Client: The target is the MRM3-like substrate binding domain-containing protein from Streptomyces.

Target sequence: MTPIDAIKDPRIATARSLATRAGRDAAGLCLVEGPSLIRQARAAGARLAYVLTSVDATGDDPSLHAELCDAHMPVHTVRAGLLRKITGGAKPVDWLAVAHLPAPCSTVAPAGSPTRRPR

Starting nanobody, numbered sequentially: QVQLVESGGGLVQPGGSLRLSCAASGFTLSYLNVGWFRQDPGKEREFVAALVDFKGTPAYADSVKGRFTISRDNAKNTLYLQMNNPKPEDTAVYYCARSRLLSSSVRASRYDYWGQGTQVTVSS

Predicted complex (target, then binder):
């Protein structure tokens, strides 16, 4: 199976859109970084949509890969470096999951309020 | 609408205590990192404390370890910072924040939902 190598691939584009508040809110999705937090998300009953793993890290957590495979979770291998571009971190990112946020329960009017972002 | 509203700031004496609250609406606290940052005028925002996983595992800046305690109440969807034995150096505007993703990183650049802040002043 060929690793995802294009930053415009729909699965990469969706994950990149989750870097913004608007993208997360519109999709009802969020990102989970790393195999430990992915395991915790599953143990907590969070619904994963799919998992991305770097091609050069596929062998470093074979039990997580097997667990996801047994659960019929979509796991997509991506070329080295693509996941770091999604998260914006300086260090390599080897595992990244796209998870469903719980349904919003708020009845408060939608956000139109300005929000300040630290610089 | 996602909102984070801080309260509980004010004047406190060194060695006293103060509890900050952050009421969250429009999202569930456990699915993204939530935390506290602080800022002096003219300086960068500084990490204070965050919950960094689904279980609510805390991470603290070295400068506050043993004095401050972060916690959450999932039923009230509220994040807390218990400030024990505050020092004059803890004087700042304290911000509640939510991350862009769930990650073990506590860098401020990973956070893009911010409250308006609450002033904490520790008398000298």
């Amino acid at each position: 199976m060929t690793p995802i190598d294009a930053i415009k691939d729909p699965r990469i584009a969706t994950a990149r859109s989750l870097a913004t508040r608007a993208g997360r809110d519109a999709a009802g999705l969020c990102l989970v970084e790393g195999p430990s937090l992915i395991r915790q998300a599953r143990a907590a009953g969070a619904r994963l949509a799919y998992v991305l793993t770097s091609v050069d890290a596929t062998g470093d957590d074979p039990s997580l890969h097997a667990e996801l495979c047994d659960a019929h979770m979509p796991v997509h291998t991506v070329r080295a470096g693509l996941l770091r571009k999604i998260t914006g971190g300086a260090k390599p990112v080897d595992w990244l999951a796209v998870a469903h946020l719980p349904a919003p329960c708020s009845t408060v009017a939608p956000a139109g309020s300005p929000t300040r972002r630290p610089r | 609408q996602v909102q984070l509203v801080e309260s509980g700031g004010g004047l406190v004496q060194p060695g006293g205590s103060l509890r900050l609250s952050c009421a969250a609406s429009g999202f569930t606290l456990s699915y993204l990192n939530v935390g506290w940052f602080r800022q002096d005028p003219g300086k960068e925002r500084e990490f204070v404390a965050a919950l960094v996983d689904f279980k609510g595992t805390p991470a603290y800046a070295d400068s506050v370890k043993g004095r401050f305690t972060i916690s959450r109440d999932n039923a009230k969807n509220t994040l807390y910072l218990q400030m024990n034995n505050p020092k004059p150096e803890d004087t700042a505007v304290y911000y509640c924040a939510r991350s862009r993703l769930l990650s073990s990183s506590v860098r401020a650049s990973r956070y893009d939902y911010w409250g308006q802040g609450t002033q904490v002043t520790v008398s000298s």

Consultant: All the structures and binding changes here are computed, not measured.

Client: The nanobody's Leu32, in CDR1, rests against target Cys30. What is your verdict on leucine 32 to threonine: a help, a hindrance, or neither?

Consultant: A predicted hindrance, so the starting design remains the template, the best so far. Thr32 holds no steady contact, the nanobody shifts, and contacts with target Arg24, Leu37 and Ala46 disappear. Threonine is probably too short and polar to replace leucine.

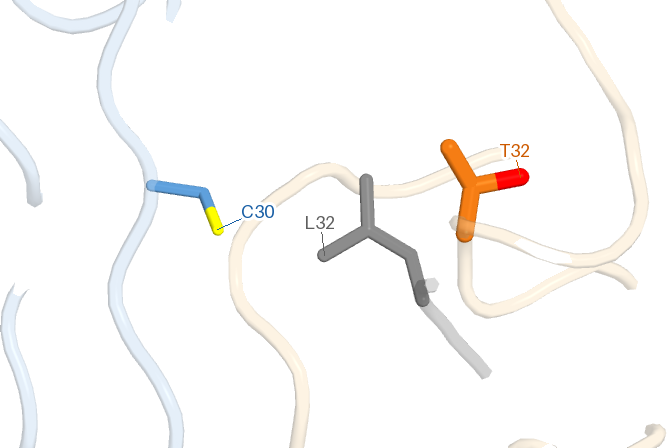
Leucine 32 to threonine near target Cys30, with the old side chain gray, the new one orange and target residues blue. Only one of the repeated predictions is pictured each time, with dashes for its possible hydrogen bonds; the text goes by what most predictions agree on, which may be fewer bonds.

Client: Asp112, in CDR3, lies against target Arg21, hydrogen-bonds to it through the backbone, and forms a salt bridge with target Arg24. If aspartate 112 to tyrosine were the only difference, would binding remain the same?

Consultant: No, it is predicted to fall sharply. No reliable binding arrangement emerges. Tyrosine removes a negative charge beside two arginines, which may be the cause.

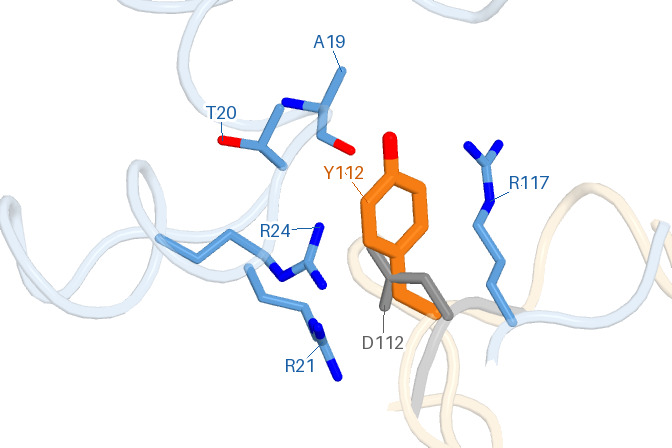
Aspartate 112 to tyrosine, overlaid on the template's pose near target Arg21 and Arg24.

Client: Phe27, in CDR1, has no steady contact with the target. Can the phenylalanine 27 to lysine variant out-bind the template?

Consultant: Yes, it is predicted to, and it becomes the template. The pose shifts, Lys27 grazes target Asp25, and the nanobody's Arg100 packs less against target Arg24. Opposite charges may help, though so light a contact is an incomplete explanation.

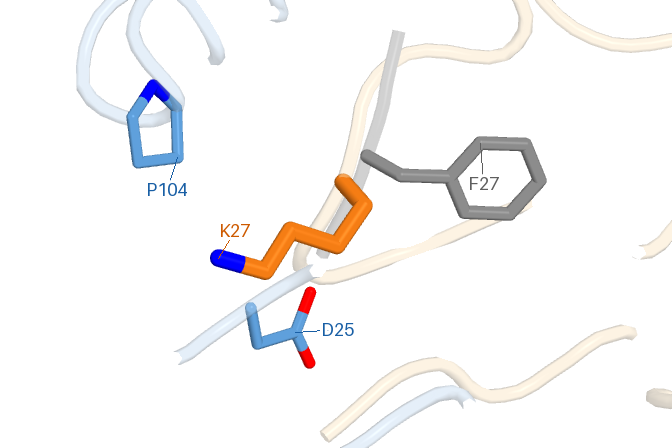
Phenylalanine 27 to lysine near target Asp25, with the old nanobody overlaid on the new pose.

Client: Asp112 still touches target Arg21 and pairs with Arg24. Summarise the consequence of aspartate 112 to tryptophan.

Consultant: Greatly reduced predicted binding. The nanobody moves, and Trp112 settles against target Leu18, Ala19 and Leu31. The nanobody's Arg100 trades its hydrogen bond to target Arg24 for bonds to the backbone of target Leu29 and Leu31. These gains apparently cannot replace the salt bridge.

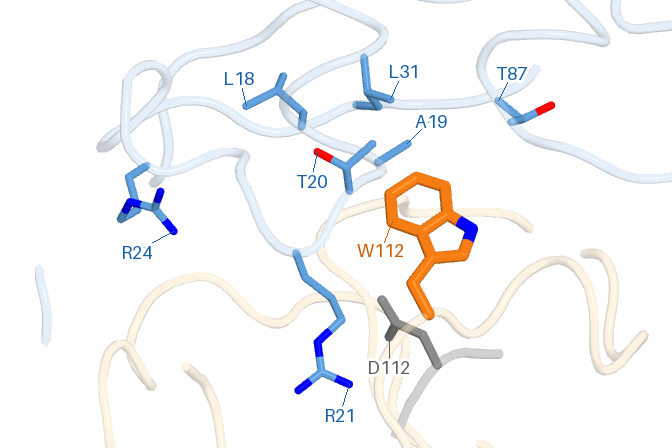
Aspartate 112 to tryptophan among target Leu18, Ala19, Arg21, Arg24 and Leu31.

Client: Phe54, in CDR2, covers Gln40, Ala41 and Ala44 on a target helix, with a backbone hydrogen bond to Gln40. Is phenylalanine 54 to alanine favourable or unfavourable?

Consultant: Strongly unfavourable, by prediction. Ala54 touches only Gln40, the hydrogen bond goes, and the pose shifts, despite new contacts elsewhere. A methyl group is probably too small to cover this nonpolar patch.

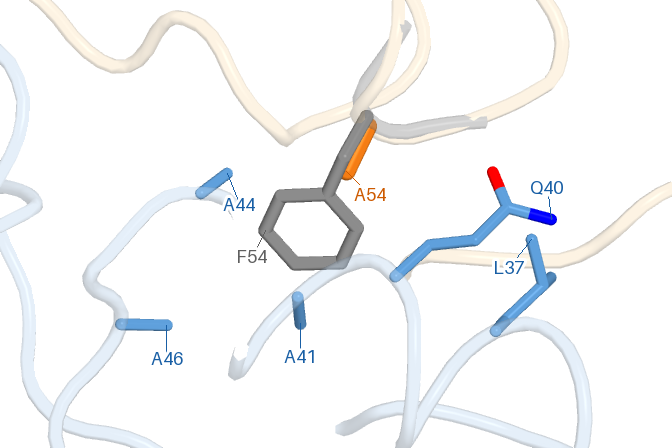
Phenylalanine 54 to alanine beside target Gln40, Ala41 and Ala44.

Client: With Phe54 still on that helix, is phenylalanine 54 to histidine a help, a hindrance, or neither?

Consultant: A large predicted hindrance. His54 reaches target Ala41 and Ala44 but loses Gln40 as the nanobody moves. A ring alone seems insufficient, and this polar one may suit the alanines poorly.

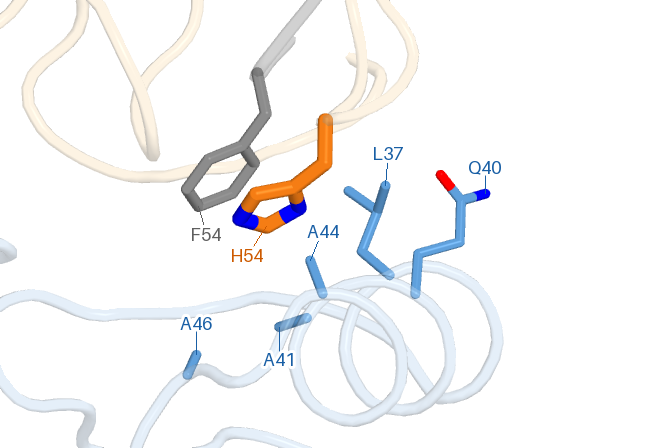
Phenylalanine 54 to histidine beside target Gln40, Ala41 and Ala44.

Client: At that same contact, would phenylalanine 54 to aspartate leave binding unchanged?

Consultant: No, a steep drop is expected, and the complex has no dependable pose. Burying a charge against alanines would be costly, since they cannot replace the water it gives up.

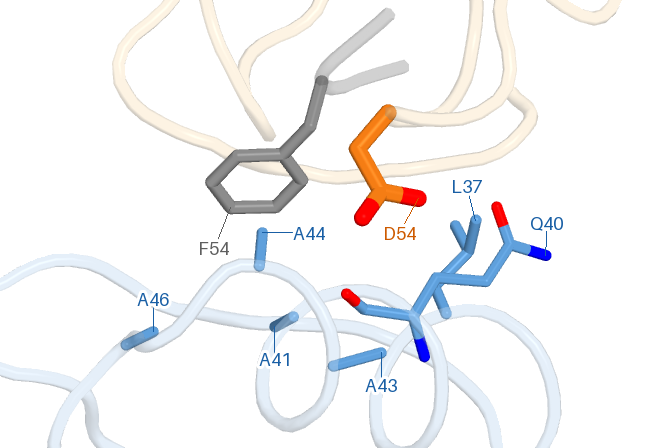
Phenylalanine 54 to aspartate, shown with target Gln40, Ala41 and Ala44.

Client: Ser103, in CDR3, sits against target Glu33 and hydrogen-bonds to it. Can serine 103 to tryptophan beat the template?

Consultant: No, it falls far short in the prediction, and its placement is uncertain. The neighbouring nanobody residue, Leu102, pairs backbone to backbone with a target strand, so there may be little room for a large ring.

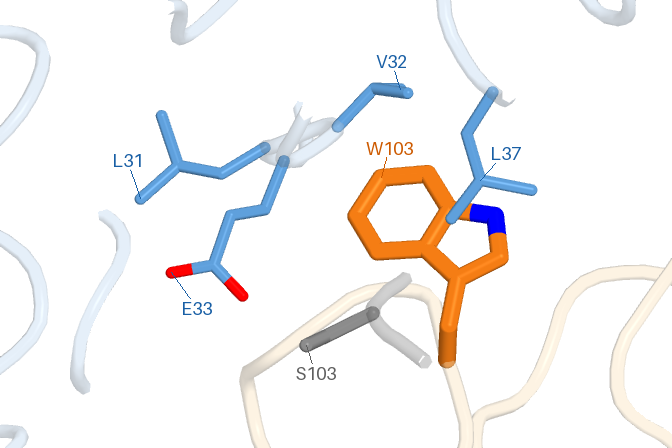
Serine 103 to tryptophan, overlaid on the template's pose near target Glu33 and Leu37.

Client: For that same serine on Glu33, what is the consequence of serine 103 to asparagine?

Consultant: Reduced predicted binding. Asn103 still touches and hydrogen-bonds to Glu33, so the contacts do not explain the loss. The larger amide may simply fit less comfortably.

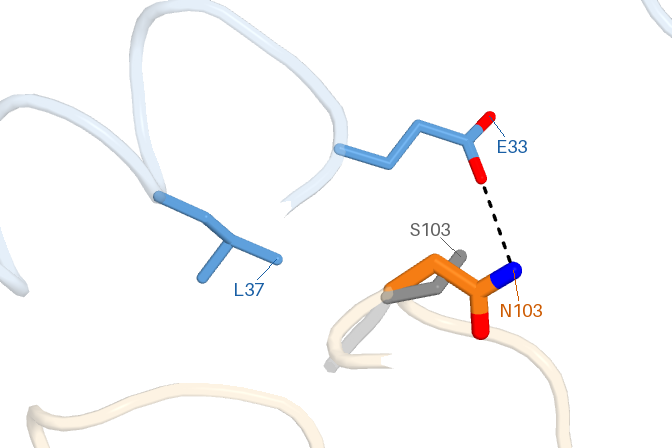
Serine 103 to asparagine beside target Glu33 and Leu37.

Client: Tyr113, in CDR3, leans on target Arg21. State whether tyrosine 113 to aspartate is favourable or unfavourable.

Consultant: Very unfavourable in the prediction. Asp113 forms a salt bridge with Arg21, but the ring's packing is gone, and the nanobody's Tyr31 loses target Ala46. An exposed charge pair may be worth less than a broad ring against arginine.

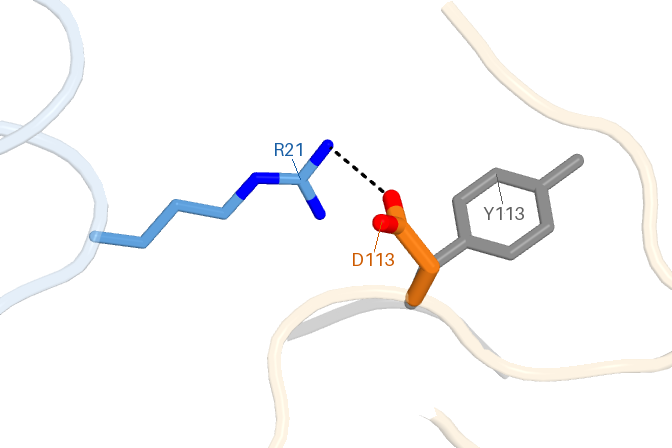
Tyrosine 113 to aspartate at target Arg21, with the old nanobody overlaid on the new pose.

Client: Back at Asp112, which meets target Arg21 and Arg24, what is your verdict on aspartate 112 to asparagine?

Consultant: A major predicted hindrance, with no trustworthy pose. Asparagine is nearly the same size but neutral, which points to charge as the important property.

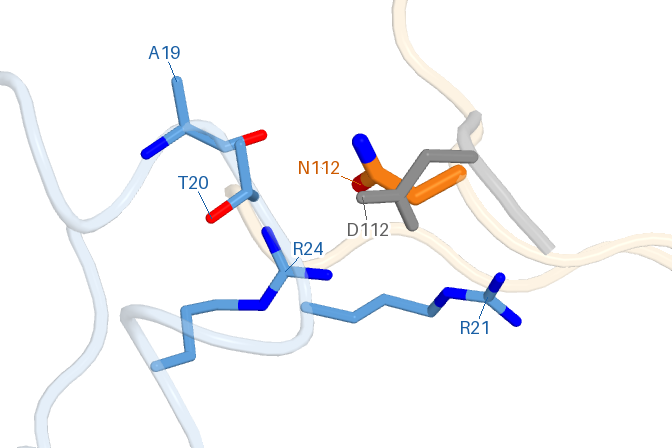
Aspartate 112 to asparagine, overlaid on the template's pose near target Arg21 and Arg24.

Client: Tyr31, in CDR1, contacts target Ala46, Leu101 and Pro102. If tyrosine 31 to phenylalanine were the only change, would binding stay the same?

Consultant: No, it is predicted to increase, and this step gives a new template carrying Lys27 and Phe31. The ring keeps all three contacts and adds target Cys30. This largely nonpolar site probably prefers a ring without a hydroxyl.

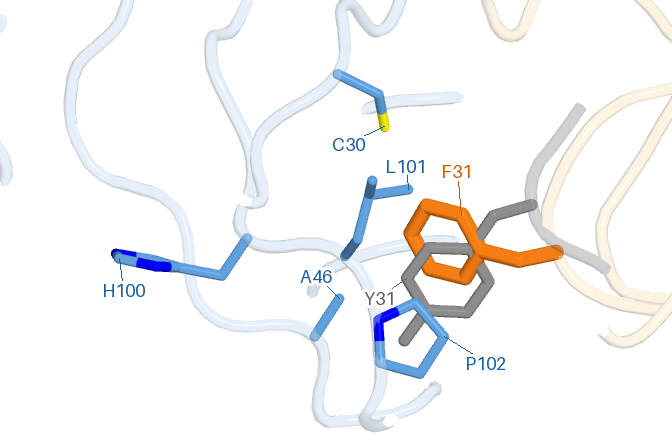
Tyrosine 31 to phenylalanine among target Cys30, Ala46, Leu101 and Pro102.

Client: With Phe31 now against target Cys30, Ala46, Leu101 and Pro102, can phenylalanine 31 to aspartate out-bind the template?

Consultant: No, it is expected to fall short. Asp31 makes no lasting contact, the pose shifts, and a salt bridge the template has between its Lys27 and target Asp25 breaks. A short, charged side chain presumably cannot fill this hydrophobic site.

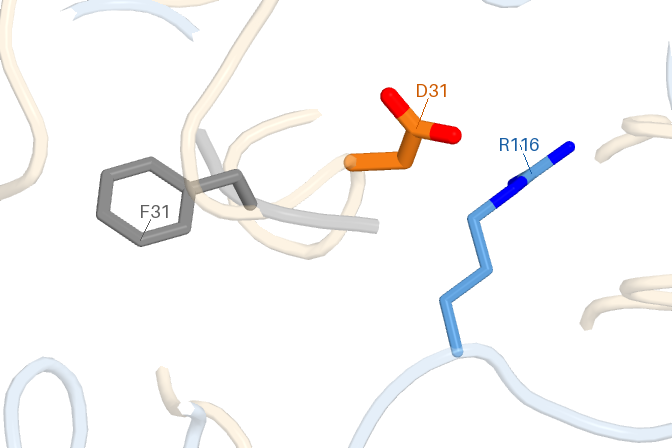
Phenylalanine 31 to aspartate, with the old nanobody overlaid on the new pose and target Arg116 drawn.

Client: Ser103 also hydrogen-bonds to target Glu33 in this template. Summarise the effect of serine 103 to asparagine here.

Consultant: Greatly reduced predicted binding. Asn103 keeps that bond, and the nanobody gains hydrogen bonds to target Thr87 and Asp25. However, its Arg110 loses a salt bridge to Glu33, and its Lys27 loses the one to Asp25. Preserving one bond may not help if the surrounding charge pairs are disturbed.

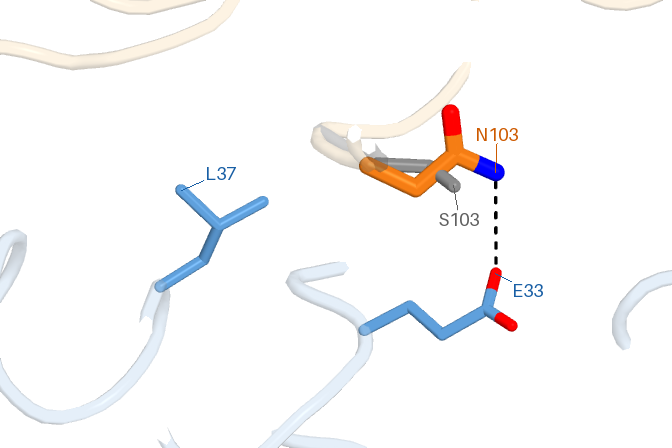
Serine 103 to asparagine in the Phe31 template, beside target Glu33 and Leu37.

Client: Asp112 retains its contact with target Arg21 and its salt bridge to Arg24. Is aspartate 112 to asparagine favourable or unfavourable on this template?

Consultant: Strongly unfavourable again, by prediction, and no convincing pose forms. Phe31 does not appear to compensate for the missing charge.

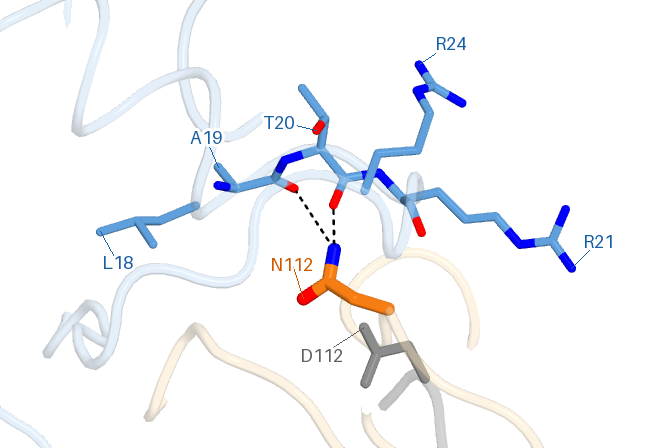
Aspartate 112 to asparagine, shown with target Arg21 and Arg24.

Client: Phe54 now touches target Gln40 and Ala41, with its backbone bond to Gln40. Is phenylalanine 54 to isoleucine a help, a hindrance, or neither?

Consultant: A predicted help, and Ile54 joins the template. It preserves those contacts, while the nanobody's Phe31 gains target Val32 and Ala41, and its Asp53 hydrogen-bonds to Gln40. Unlike alanine, histidine or aspartate, isoleucine is both substantial and hydrophobic, and its compact shape may let its neighbours settle closer.

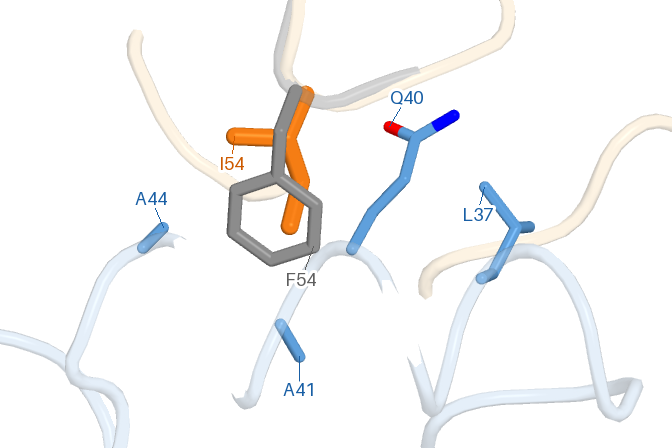
Phenylalanine 54 to isoleucine beside target Gln40, Ala41 and Ala44.

Client: Ser103 still holds target Glu33. Would serine 103 to glycine leave binding the same?

Consultant: No, it is predicted to decrease, so the serine stays. Gly103 only brushes target Glu33 and Leu37. The missing hydroxyl bond is the likely cost, perhaps with added loop flexibility.

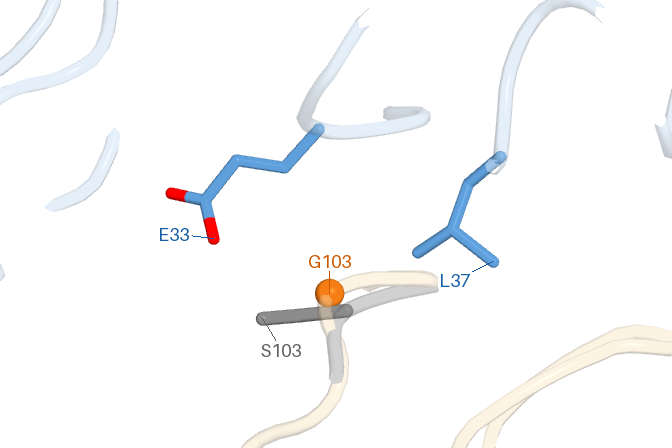
Serine 103 to glycine beside target Glu33 and Leu37.

Client: Which design is best overall?

Consultant: The one with three substitutions: phenylalanine 27 to lysine, tyrosine 31 to phenylalanine and phenylalanine 54 to isoleucine. It is predicted to bind far better than the start, with a confidently modelled interface.

Its sequence: QVQLVESGGGLVQPGGSLRLSCAASGKTLSFLNVGWFRQDPGKEREFVAALVDIKGTPAYADSVKGRFTISRDNAKNTLYLQMNNPKPEDTAVYYCARSRLLSSSVRASRYDYWGQGTQVTVSS

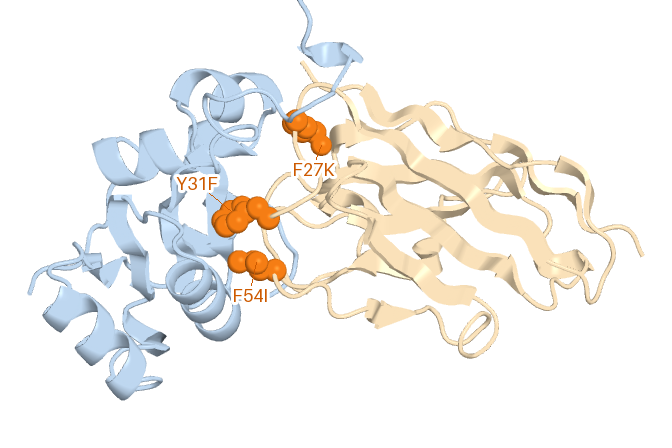
The whole final complex, with the target pale blue, the nanobody pale orange and the substituted side chains as orange spheres.

Client: What does this target want from a binder?

Consultant: The predictions favour hydrophobic side chains in CDR1 and CDR2: phenylalanine at 31 against target Cys30, Val32, Ala41, Ala46 and Pro102, leucine at 32 against Cys30, and isoleucine at 54 against Gln40 and Ala41. At the edge, they prefer lysine to phenylalanine at 27, near target Asp25.

In CDR3, they favour a negative charge at 112 for target Arg24, tyrosine at 113 against Arg21, and serine's small hydroxyl at 103 for Glu33. The nanobody's Arg100, Leu101, Leu102 and Arg110 also carry the modelled interface, though no step varies them.

The predictions argue against neutral residues at 112, aspartate at 31 or 113, threonine at 32, tiny or polar side chains at 54, and either enlarging or removing the side chain at 103.